# Editing a nanobody against a PadR family regulator

The starting design is a nanobody that sets all three CDR loops against a helical surface of its target, a PadR family transcriptional regulator from an Acidobacteriota bacterium.

Target sequence: MRTRAFLNSELLPGTLEMLILKTLNRGPAHGYAIARHLERTSKEVLRIGESSLYPALQRLLLNGFVRAEWGESELKRRVRIYRISPLGRKHLEQQAESFARLIDAIALVMEES

Starting nanobody: QVQLVESGGGLVQPGGSLRLSCAASGFTSSLGSHGWFRQDPGKEREFVAALSGFFGTTAYADSVKGRFTISRDNAKNTLYLQMNNPKPEDTAVYYCARSYKVSVGSDPSDMDYWGQGTQVTVSS

The two are predicted to dock like this:
């Protein structure tokens, strides 16, 4: 029996954007592919719905961290294909550093006896 | 508490081999850069090798390429430096270090945590 999946509202701010950038660092992808990749690799602990995914992608586009162009999905449908920009790759590295530092700090507090 | 502990140092003959270990504890994430540095008395710490947890890439100082190999056992949270064909100039105190920065880097000032060091002596 599967445990409850985490929604974007339950993540620390900016975490979904970081995960999207990590996914696109593997190569370009359309939105459904990004969401499915995150769900599979998190062993379904994360649930990424359209109401969370596309606003996050829009923020990444507006900040210049990703680029988008029209292409085709695996089903031969017209979709937006997203790819990480050089600025986005630099941002991803900074986010990964900050996140790792934060979760170590939180773990220390929670393990304080 | 966060801790890095080196082991495996000692005396080795030129042309032999030695493997250094660095046990890490207290870290939740292993995304950052994991490195080995070395230091002669009176000198600054010198880059030897690094491994990025995030990228899975490695880097080596030119002086050790082809002779030393960095690797990691994620299950044991242990970093290794395999030292093959050591030379007298490899004699130094060896330190493991960890940075939250995810790109491999050769600058000691970028490291967030250091081990205590282990002496490696290559007989002349």
């Amino acid at each position: 029996m599967r445990t409850r999946a985490f929604l974007n509202s339950e993540l620390l701010p900016g975490t979904l954007e970081m995960l999207i950038l990590k996914t696109l660092n593997r190569g370009p992808a359309h939105g459904y592919a990004i969401a499915r990749h995150l769900e599979r690799t998190s062993k379904e602990v994360l649930r990424i719905g359209e109401s969370s995914l596309y606003p996050a992608l829009q923020r990444l586009l507006l900040n210049g961290f990703v680029r988008a162009e029209w292409g085709e999905s695996e089903l031969k449908r017209r979709v937006r294909i997203y790819r990480i920009s050089p600025l986005g790759r630099k941002h991803l590295e900074q986010q990964a550093e900050s996140f790792a530092r934060l979760i170590d700090a939180i773990a220390l507090v929670m393990e304080e006896s | 508490q966060v801790q890095l502990v080196e082991s495996g140092g000692g005396l080795v003959q030129p042309g032999g081999s030695l493997r250094l270990s660095c046990a890490a504890s207290g870290f939740t994430s292993s995304l950052g850069s994991h490195g080995w540095f070395r230091q002669d008395p009176g000198k600054e710490r010198e880059f030897v090798a690094a491994l990025s947890g995030f990228f899975g890439t490695t880097a080596y100082a030119d002086s050790v390429k082809g002779r030393f190999t960095i690797s990691r056992d994620n299950a044991k949270n242990t970093l290794y430096l395999q030292m093959n064909n050591p030379k007298p100039e490899d004699t130094a105190v060896y330190y493991c270090a960890r940075s939250y920065k995810v790109s491999v880097g050769s600058d000691p000032s970028d490291m967030d945590y250091w081990g205590q060091g282990t002496q490696v002596t290559v007989s002349s």

Numbering runs sequentially along each chain, without an antibody scheme. The binder's CDR1 lies against target Ala100, Ile103 and Asp104, and CDR2 meets target Lys22, Leu92, Glu93 and Ala96. CDR3 follows the target helix from Glu93 to Asp104.

Every structure and outcome here is predicted, with no input from binding measurements. Each mutant edits the running best binder, initially the starting design, and is compared with it. Edits carry forward only where stated.

## Mutant 1

Binder Thr28 touches target Ile103 and Asp104, with a backbone hydrogen bond to the latter, while binder Lys101 grazes target Glu97. What follows from Thr28 to Asn plus Lys101 to Tyr?

Prediction: The mutant ranks far lower and cannot be placed reliably on the target. Losing threonine's methyl group beside Ile103 may matter, but the two edits cannot be separated.

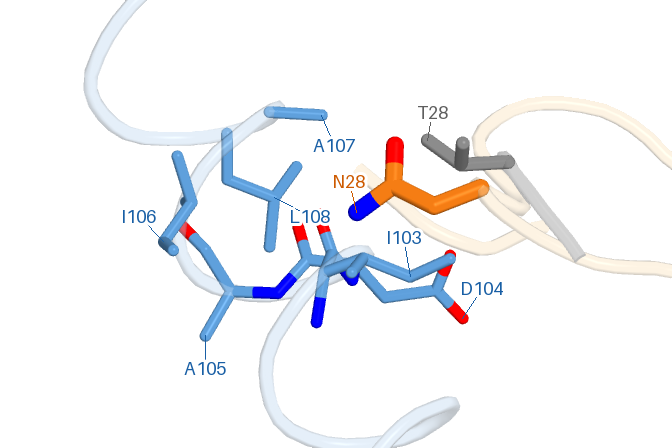
Thr28 to Asn, overlaid on the earlier pose near target Ile103 through Leu108, with the old side chain gray, the new one orange and target residues blue. In every panel, a dashed line is a polar contact in that particular model; some don't hold up in repeat predictions, and the text doesn't count them.

## Mutant 2

Binder Ser29 meets target Ala100 and Ile103 and has a backbone hydrogen bond to Asp104. Binder Phe54 rests against target Lys22, Leu92 and Ala96. How does Ser29 to Arg with Phe54 to Tyr fare?

Prediction: The modelled interface deteriorates sharply, leaving no trustworthy pose. The long arginine could crowd the helix, or the added hydroxyl could suit its largely nonpolar surroundings poorly.

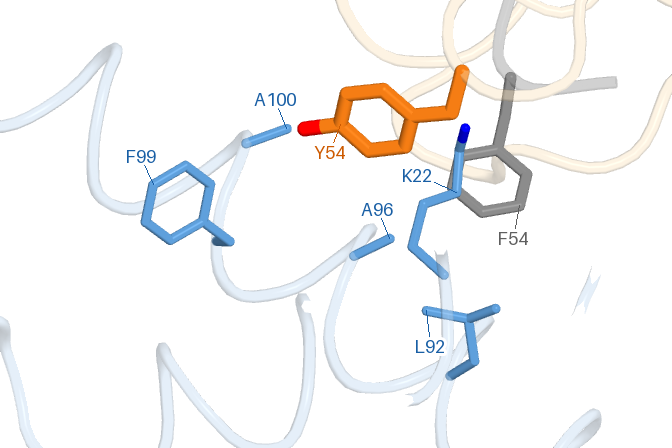
Phe54 to Tyr, with target Lys22, Leu92 and Ala96.

## Mutant 3

Binder Tyr100 lies across target Glu97, Ala100, Arg101 and Asp104, and hydrogen bonds to Asp104. What does Tyr100 to Phe do?

Prediction: Predicted affinity decreases. The ring keeps the same neighbours but loses the hydrogen bond, which suggests that the hydroxyl's link to the carboxylate is valuable.

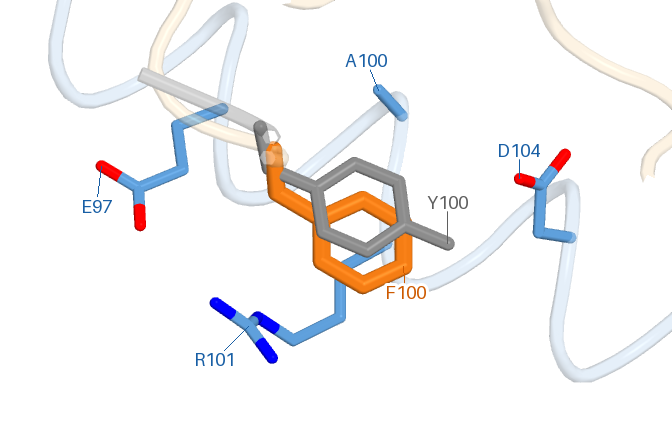
Tyr100 to Phe, with target Glu97, Ala100, Arg101 and Asp104.

## Mutant 4

Binder Lys101 only brushes target Glu97. What is the effect of Lys101 to Arg?

Prediction: This mutant comes out behind in the prediction. Arginine retains both the positive charge and the marginal contact with Glu97, so the contacts do not explain the drop.

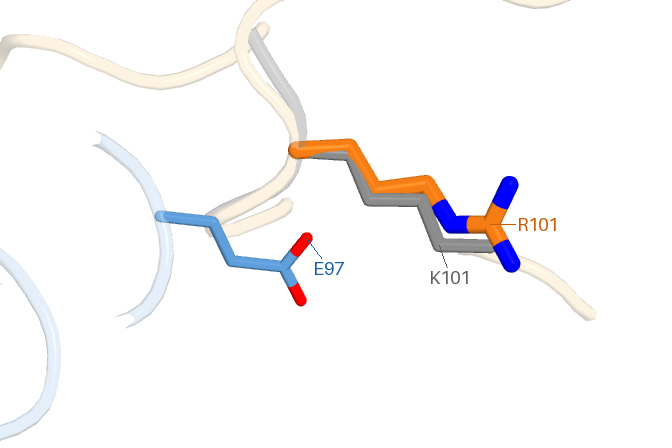
Lys101 to Arg, near target Glu97.

## Mutant 5

Binder Phe27 scarcely reaches target Asp104, and binder Ser103 just grazes target Glu93. How does Phe27 to Leu with Ser103 to Asn compare?

Prediction: It ranks about level. Leu27 stays peripheral, while Asn103 rests against Glu93 and hydrogen bonds to it. Binder Ser29 loses touch with target Ile103, so gains and losses may cancel.

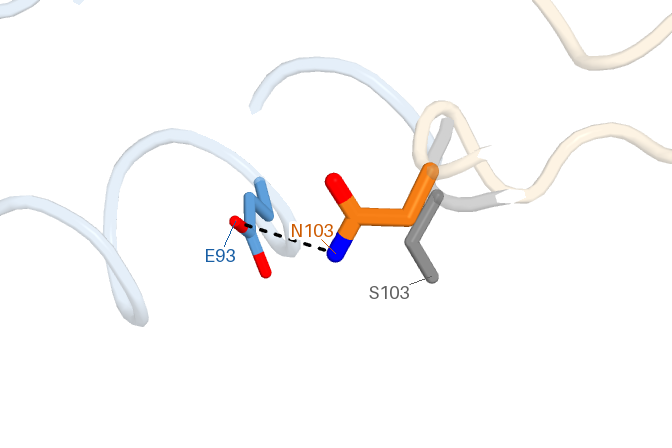
Ser103 to Asn, beside target Glu93.

## Mutant 6

Binder Ser103 again starts in faint contact with target Glu93. What comes of Ser103 to Thr?

Prediction: Predicted affinity is essentially unchanged. Threonine makes fuller contact with Glu93, but extra contact at this position appears to be worth little.

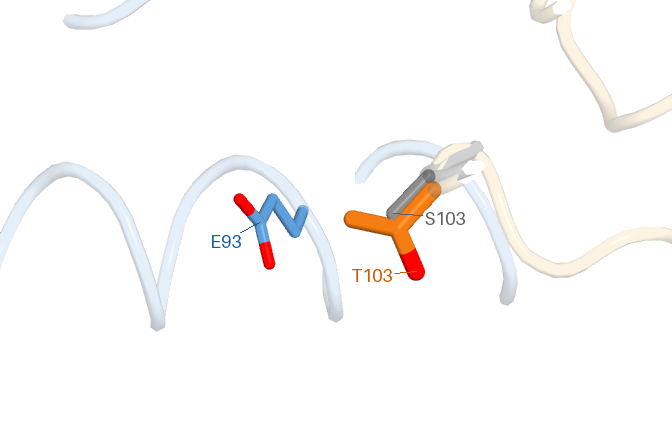
Ser103 to Thr, beside target Glu93.

## Mutant 7

Binder Ser29 sits against target Ala100 and Ile103, with its backbone hydrogen bond to Asp104. Where does Ser29 to Val rank?

Prediction: It ranks about the same. Val29 has no lasting target contact, and binder Thr28 loses its Ile103 contact and backbone bond to Asp104. New links may compensate: binder Arg98 forms a salt bridge with target Asp104, binder Ser103 a hydrogen bond with target Glu93, and binder Gln1 a backbone hydrogen bond with target Glu111.

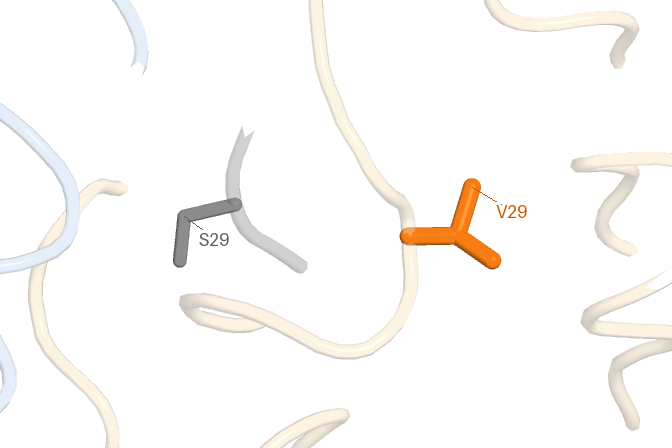
Ser29 to Val, with the old binder overlaid on the new pose and no target residue close enough to draw.

## Mutant 8

In CDR3, binder Val102 touches target Glu93 and Ala96, while binder Gly105 has no regular target partner. What happens with Val102 to Gln and Gly105 to Ser?

Prediction: The modelled interface improves, and both edits enter the running best. Gln102 keeps valine's neighbours, and Ser105 still lacks a partner. Binder Thr28 gains a hydrogen bond to target Asp104, binder Leu31 reaches target Ala100, and binder Ser103 adds a backbone hydrogen bond to target Glu93. Binder Ser29 gives up its Ile103 contact and backbone bond to Asp104. The benefit may come from the loops settling differently, though neither edit can be credited alone.

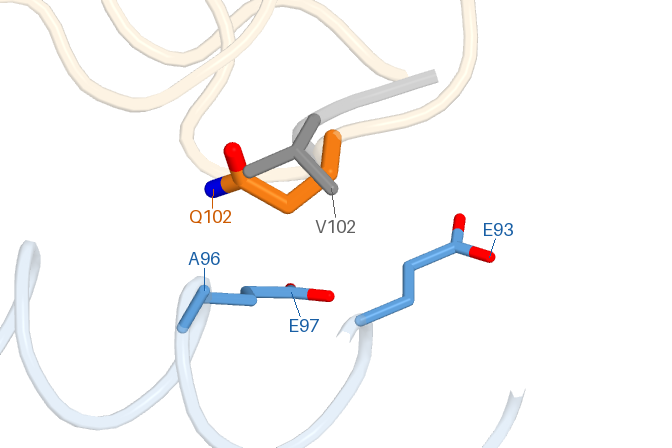
Val102 to Gln, with target Glu93, Ala96 and Glu97.

## Mutant 9

In CDR2, binder Phe55 leans on target Glu93. What does Phe55 to Asp bring?

Prediction: The edit is predicted to strengthen binding and joins the running best. Asp55 forms a salt bridge with target Arg89. Binder Phe54 gains a backbone hydrogen bond to target Lys22, while binder Ser103 loses its own to Glu93. Charge pairing probably suits this polar spot better than an aromatic ring does.

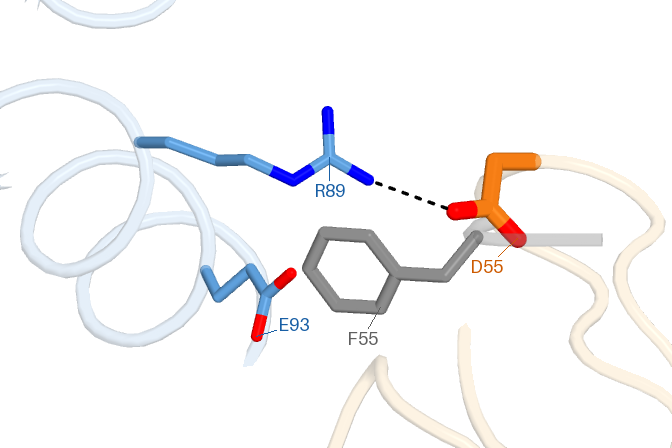
Phe55 to Asp, with target Arg89 and Glu93.

## Mutant 10

Binder Phe54 contacts target Lys22, Leu92 and Ala96, now with a backbone hydrogen bond to Lys22. How does Phe54 to Leu fare?

Prediction: It ranks higher and becomes the running best. Leucine keeps the backbone bond and the Lys22 and Leu92 contacts, trading target Ala96 for Glu93. A smaller, branched hydrophobe may fit more comfortably against Leu92 and the lysine's carbon chain.

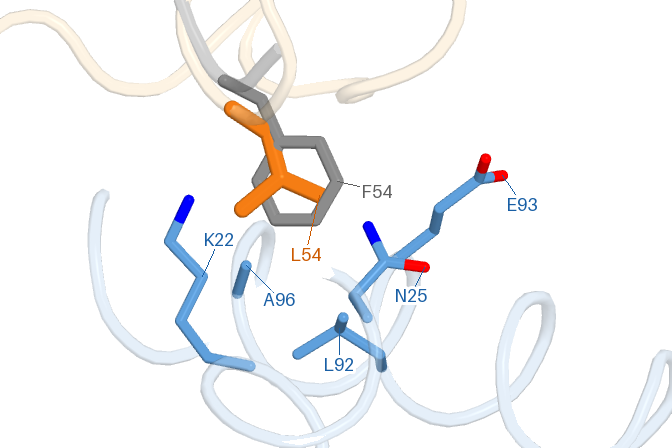
Phe54 to Leu, with target Lys22, Asn25, Leu92, Glu93 and Ala96.

## Mutant 11

Binder Tyr100 still covers target Glu97, Ala100, Arg101 and Asp104, hydrogen bonding to the last. What results from Tyr100 to Lys?

Prediction: Predicted affinity decreases steeply. Lysine merely skims Glu97, and binder Asp112 loses its salt bridge with target Arg101. Binder Thr28 and Leu54 lose their backbone bonds to the target, although Leu54 reaches Ala96. A flexible chain apparently cannot replace the broad ring, even with acidic residues nearby.

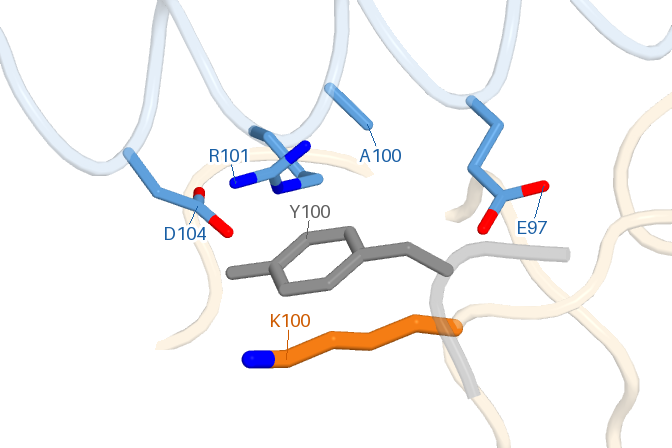
Tyr100 to Lys, with target Glu97, Ala100, Arg101 and Asp104.

## Mutant 12

Binder Phe27 lightly brushes target Asp104, while binder Tyr100 hydrogen bonds to it and spans the adjoining helix surface. What about Phe27 to Ile with Tyr100 to His?

Prediction: The pair comes out far behind in the prediction. Ile27 settles against Asp104, and His100 keeps the hydrogen bond but lies against only target Ala100 and Arg101. Binder Thr28 loses its Ile103 contact and backbone bond, and the Asp112 salt bridge disappears, while binder Gln1 gains a backbone bond to target Glu111. Hydrogen bonding without the larger ring may be insufficient, though Ile27 could share the blame.

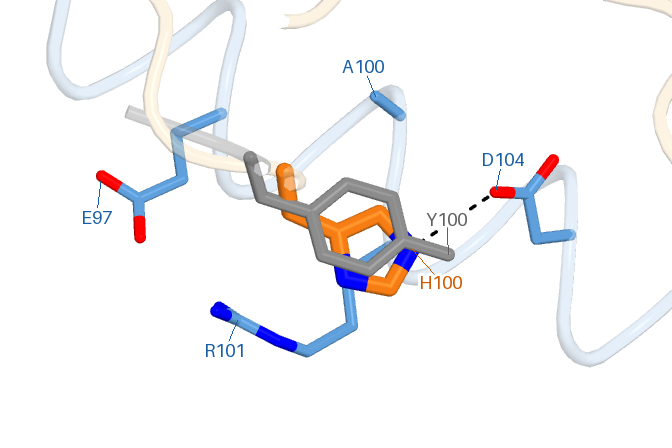
Tyr100 to His, with target Glu97, Ala100, Arg101 and Asp104.

## Mutant 13

Binder Leu31 and Tyr100 both touch target Ala100, and the tyrosine also engages Glu97, Arg101 and Asp104. What follows from Leu31 to Ile plus Tyr100 to Ile?

Prediction: The mutant ranks much lower, and no dependable pose emerges. Removing the ring and hydroxyl is a plausible cause, but the edit at position 31 may contribute.

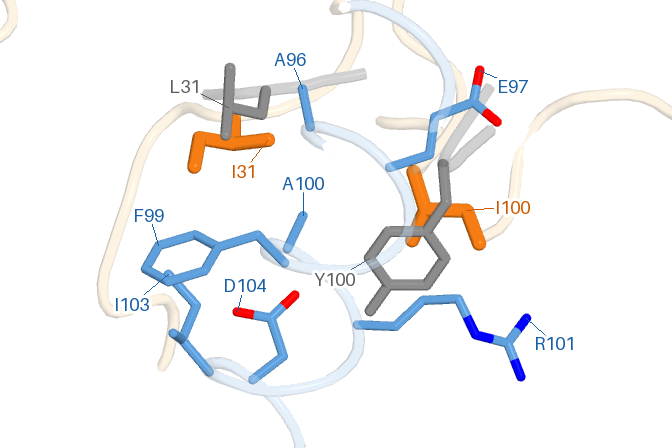
Tyr100 to Ile and Leu31 to Ile, with target residues including Glu97, Ala100, Arg101 and Asp104.

## Mutant 14

Binder Tyr100 touches target Ala100, basic Arg101 and acidic Glu97 and Asp104. How does Tyr100 to Glu perform?

Prediction: The modelled interface deteriorates badly. Glu100 contacts Arg101 and forms a salt bridge with it, but also presses against the negative Glu97. Binder Asp112 loses its salt bridge and binder Leu54 its backbone bond. Charge repulsion and the missing ring probably outweigh the gains, which include binder Thr28 and Leu54 resting against target Asp104 and Ala96, respectively.

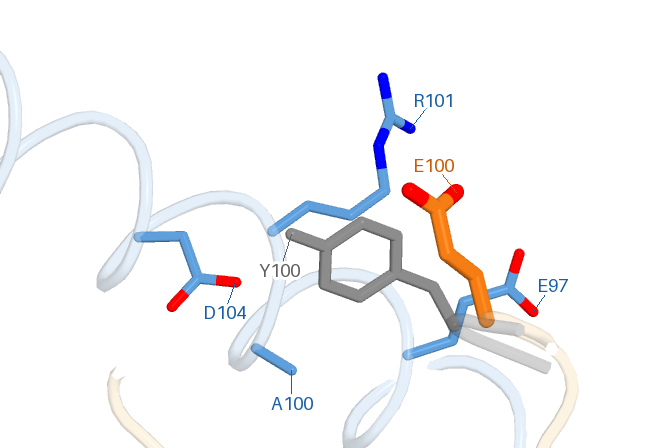
Tyr100 to Glu, with target Glu97, Ala100, Arg101 and Asp104.

## Mutant 15

Binder Tyr100 has the same contacts as in the starting design, including the hydrogen bond to target Asp104. What does Tyr100 to Phe do in the present running best?

Prediction: It is again predicted to weaken binding. Phenylalanine keeps target Glu97, Ala100 and Arg101 but neither touches nor bonds to Asp104, against which binder Thr28 now rests. The repeated result supports a role for the hydroxyl.

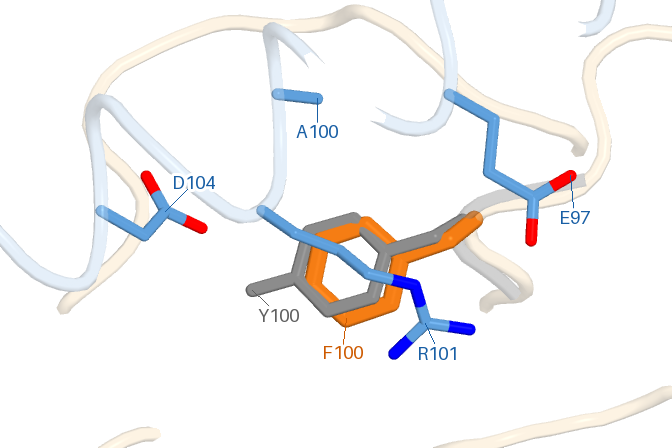
Tyr100 to Phe, among target Glu97, Ala100, Arg101 and Asp104.

## Mutant 16

Binder Thr28 touches target Ile103 and holds Asp104 through backbone and side-chain hydrogen bonds. What is the effect of Thr28 to Ile?

Prediction: Predicted affinity decreases. Ile28 makes no persistent target contact, and binder Tyr100 loses target Glu97. Binder Leu31 reaches target Phe99 and binder Arg98 forms a salt bridge with Asp104, but these seem not to replace a small side chain offering both a methyl and a hydroxyl.

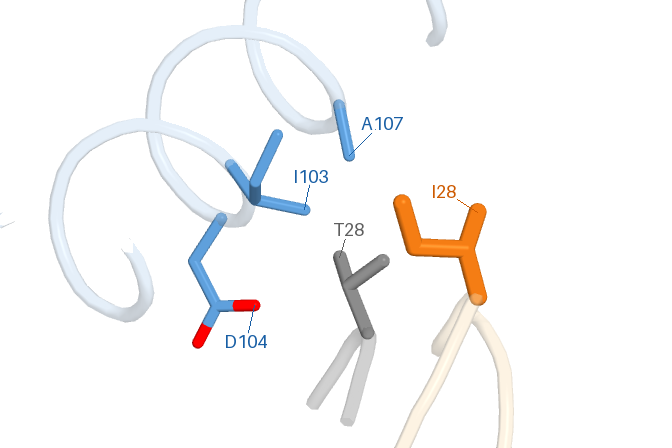
Thr28 to Ile, with target Ile103, Asp104 and Ala107.

## Mutant 17

Binder Ser29 now only skirts target Ala100, Ile103 and Asp104. How does Ser29 to Met compare?

Prediction: It ranks lower. Met29 finds no stable partner, and binder Thr28 loses Ile103 and its hydrogen bonds to Asp104. Binder Gln1 and Arg98 link to target Glu111 and Asp104, respectively. Valine caused a similar rearrangement without penalty, perhaps because Thr28 then had no side-chain hydrogen bond to lose.

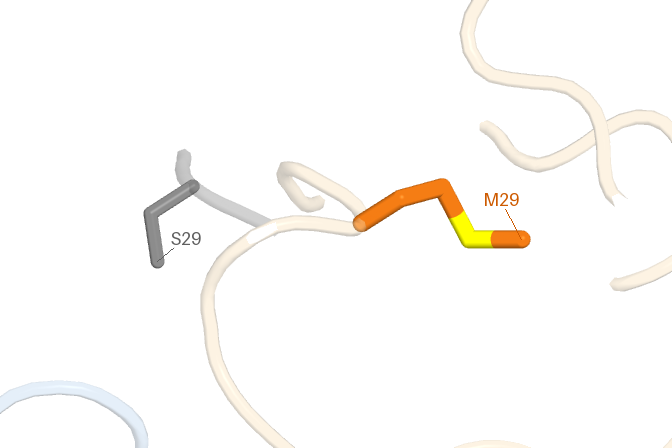
Ser29 to Met, with the old binder overlaid on the new pose and no target residue near enough to show.

## The overall best design

Mutant 10 is the overall best, carrying Phe54 to Leu, Phe55 to Asp, Val102 to Gln and Gly105 to Ser. It ranks far higher than the starting design, and its interface is predicted with confidence.

Final sequence: QVQLVESGGGLVQPGGSLRLSCAASGFTSSLGSHGWFRQDPGKEREFVAALSGLDGTTAYADSVKGRFTISRDNAKNTLYLQMNNPKPEDTAVYYCARSYKQSVSSDPSDMDYWGQGTQVTVSS

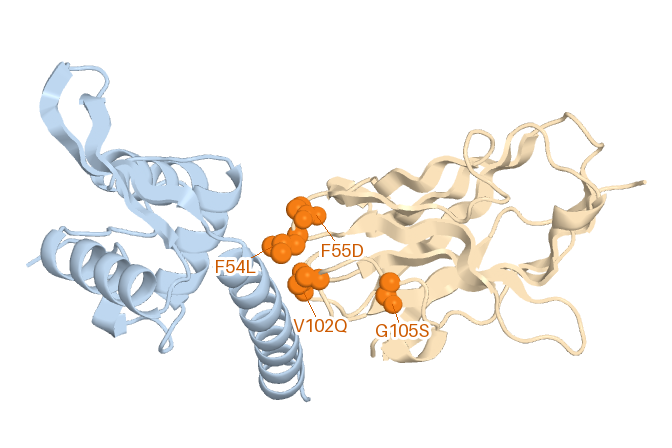
The whole final complex, with the target pale blue, the binder pale orange and side chains that differ from the start as orange spheres.

## What this target wants from a binder

The predictions favor tyrosine at binder position 100, with its ring across target Glu97, Ala100 and Arg101 and its hydroxyl bonded to Asp104. Phenylalanine is costly there, and lysine or glutamate much more so. Alongside it, binder Asp112 pairs with target Arg101.

In CDR1, they favor small, polar Thr28 against target Ile103 and Asp104, a small neighbour at position 29, and hydrophobic Leu31 on target Ala100. In CDR2, leucine is preferred to phenylalanine at position 54, beside target Lys22 and Leu92. Aspartate is preferred at 55, although its salt bridge to target Arg89 is not among the final design's main contacts. Binder Gln102, which ends up against target Glu93, Ala96 and Glu97, is supported only in combination with Ser105.

The predictions argue against replacing binder Tyr100, or placing isoleucine at 28, methionine at 29 or arginine at 101, and they show little return from extra contact at binder position 103.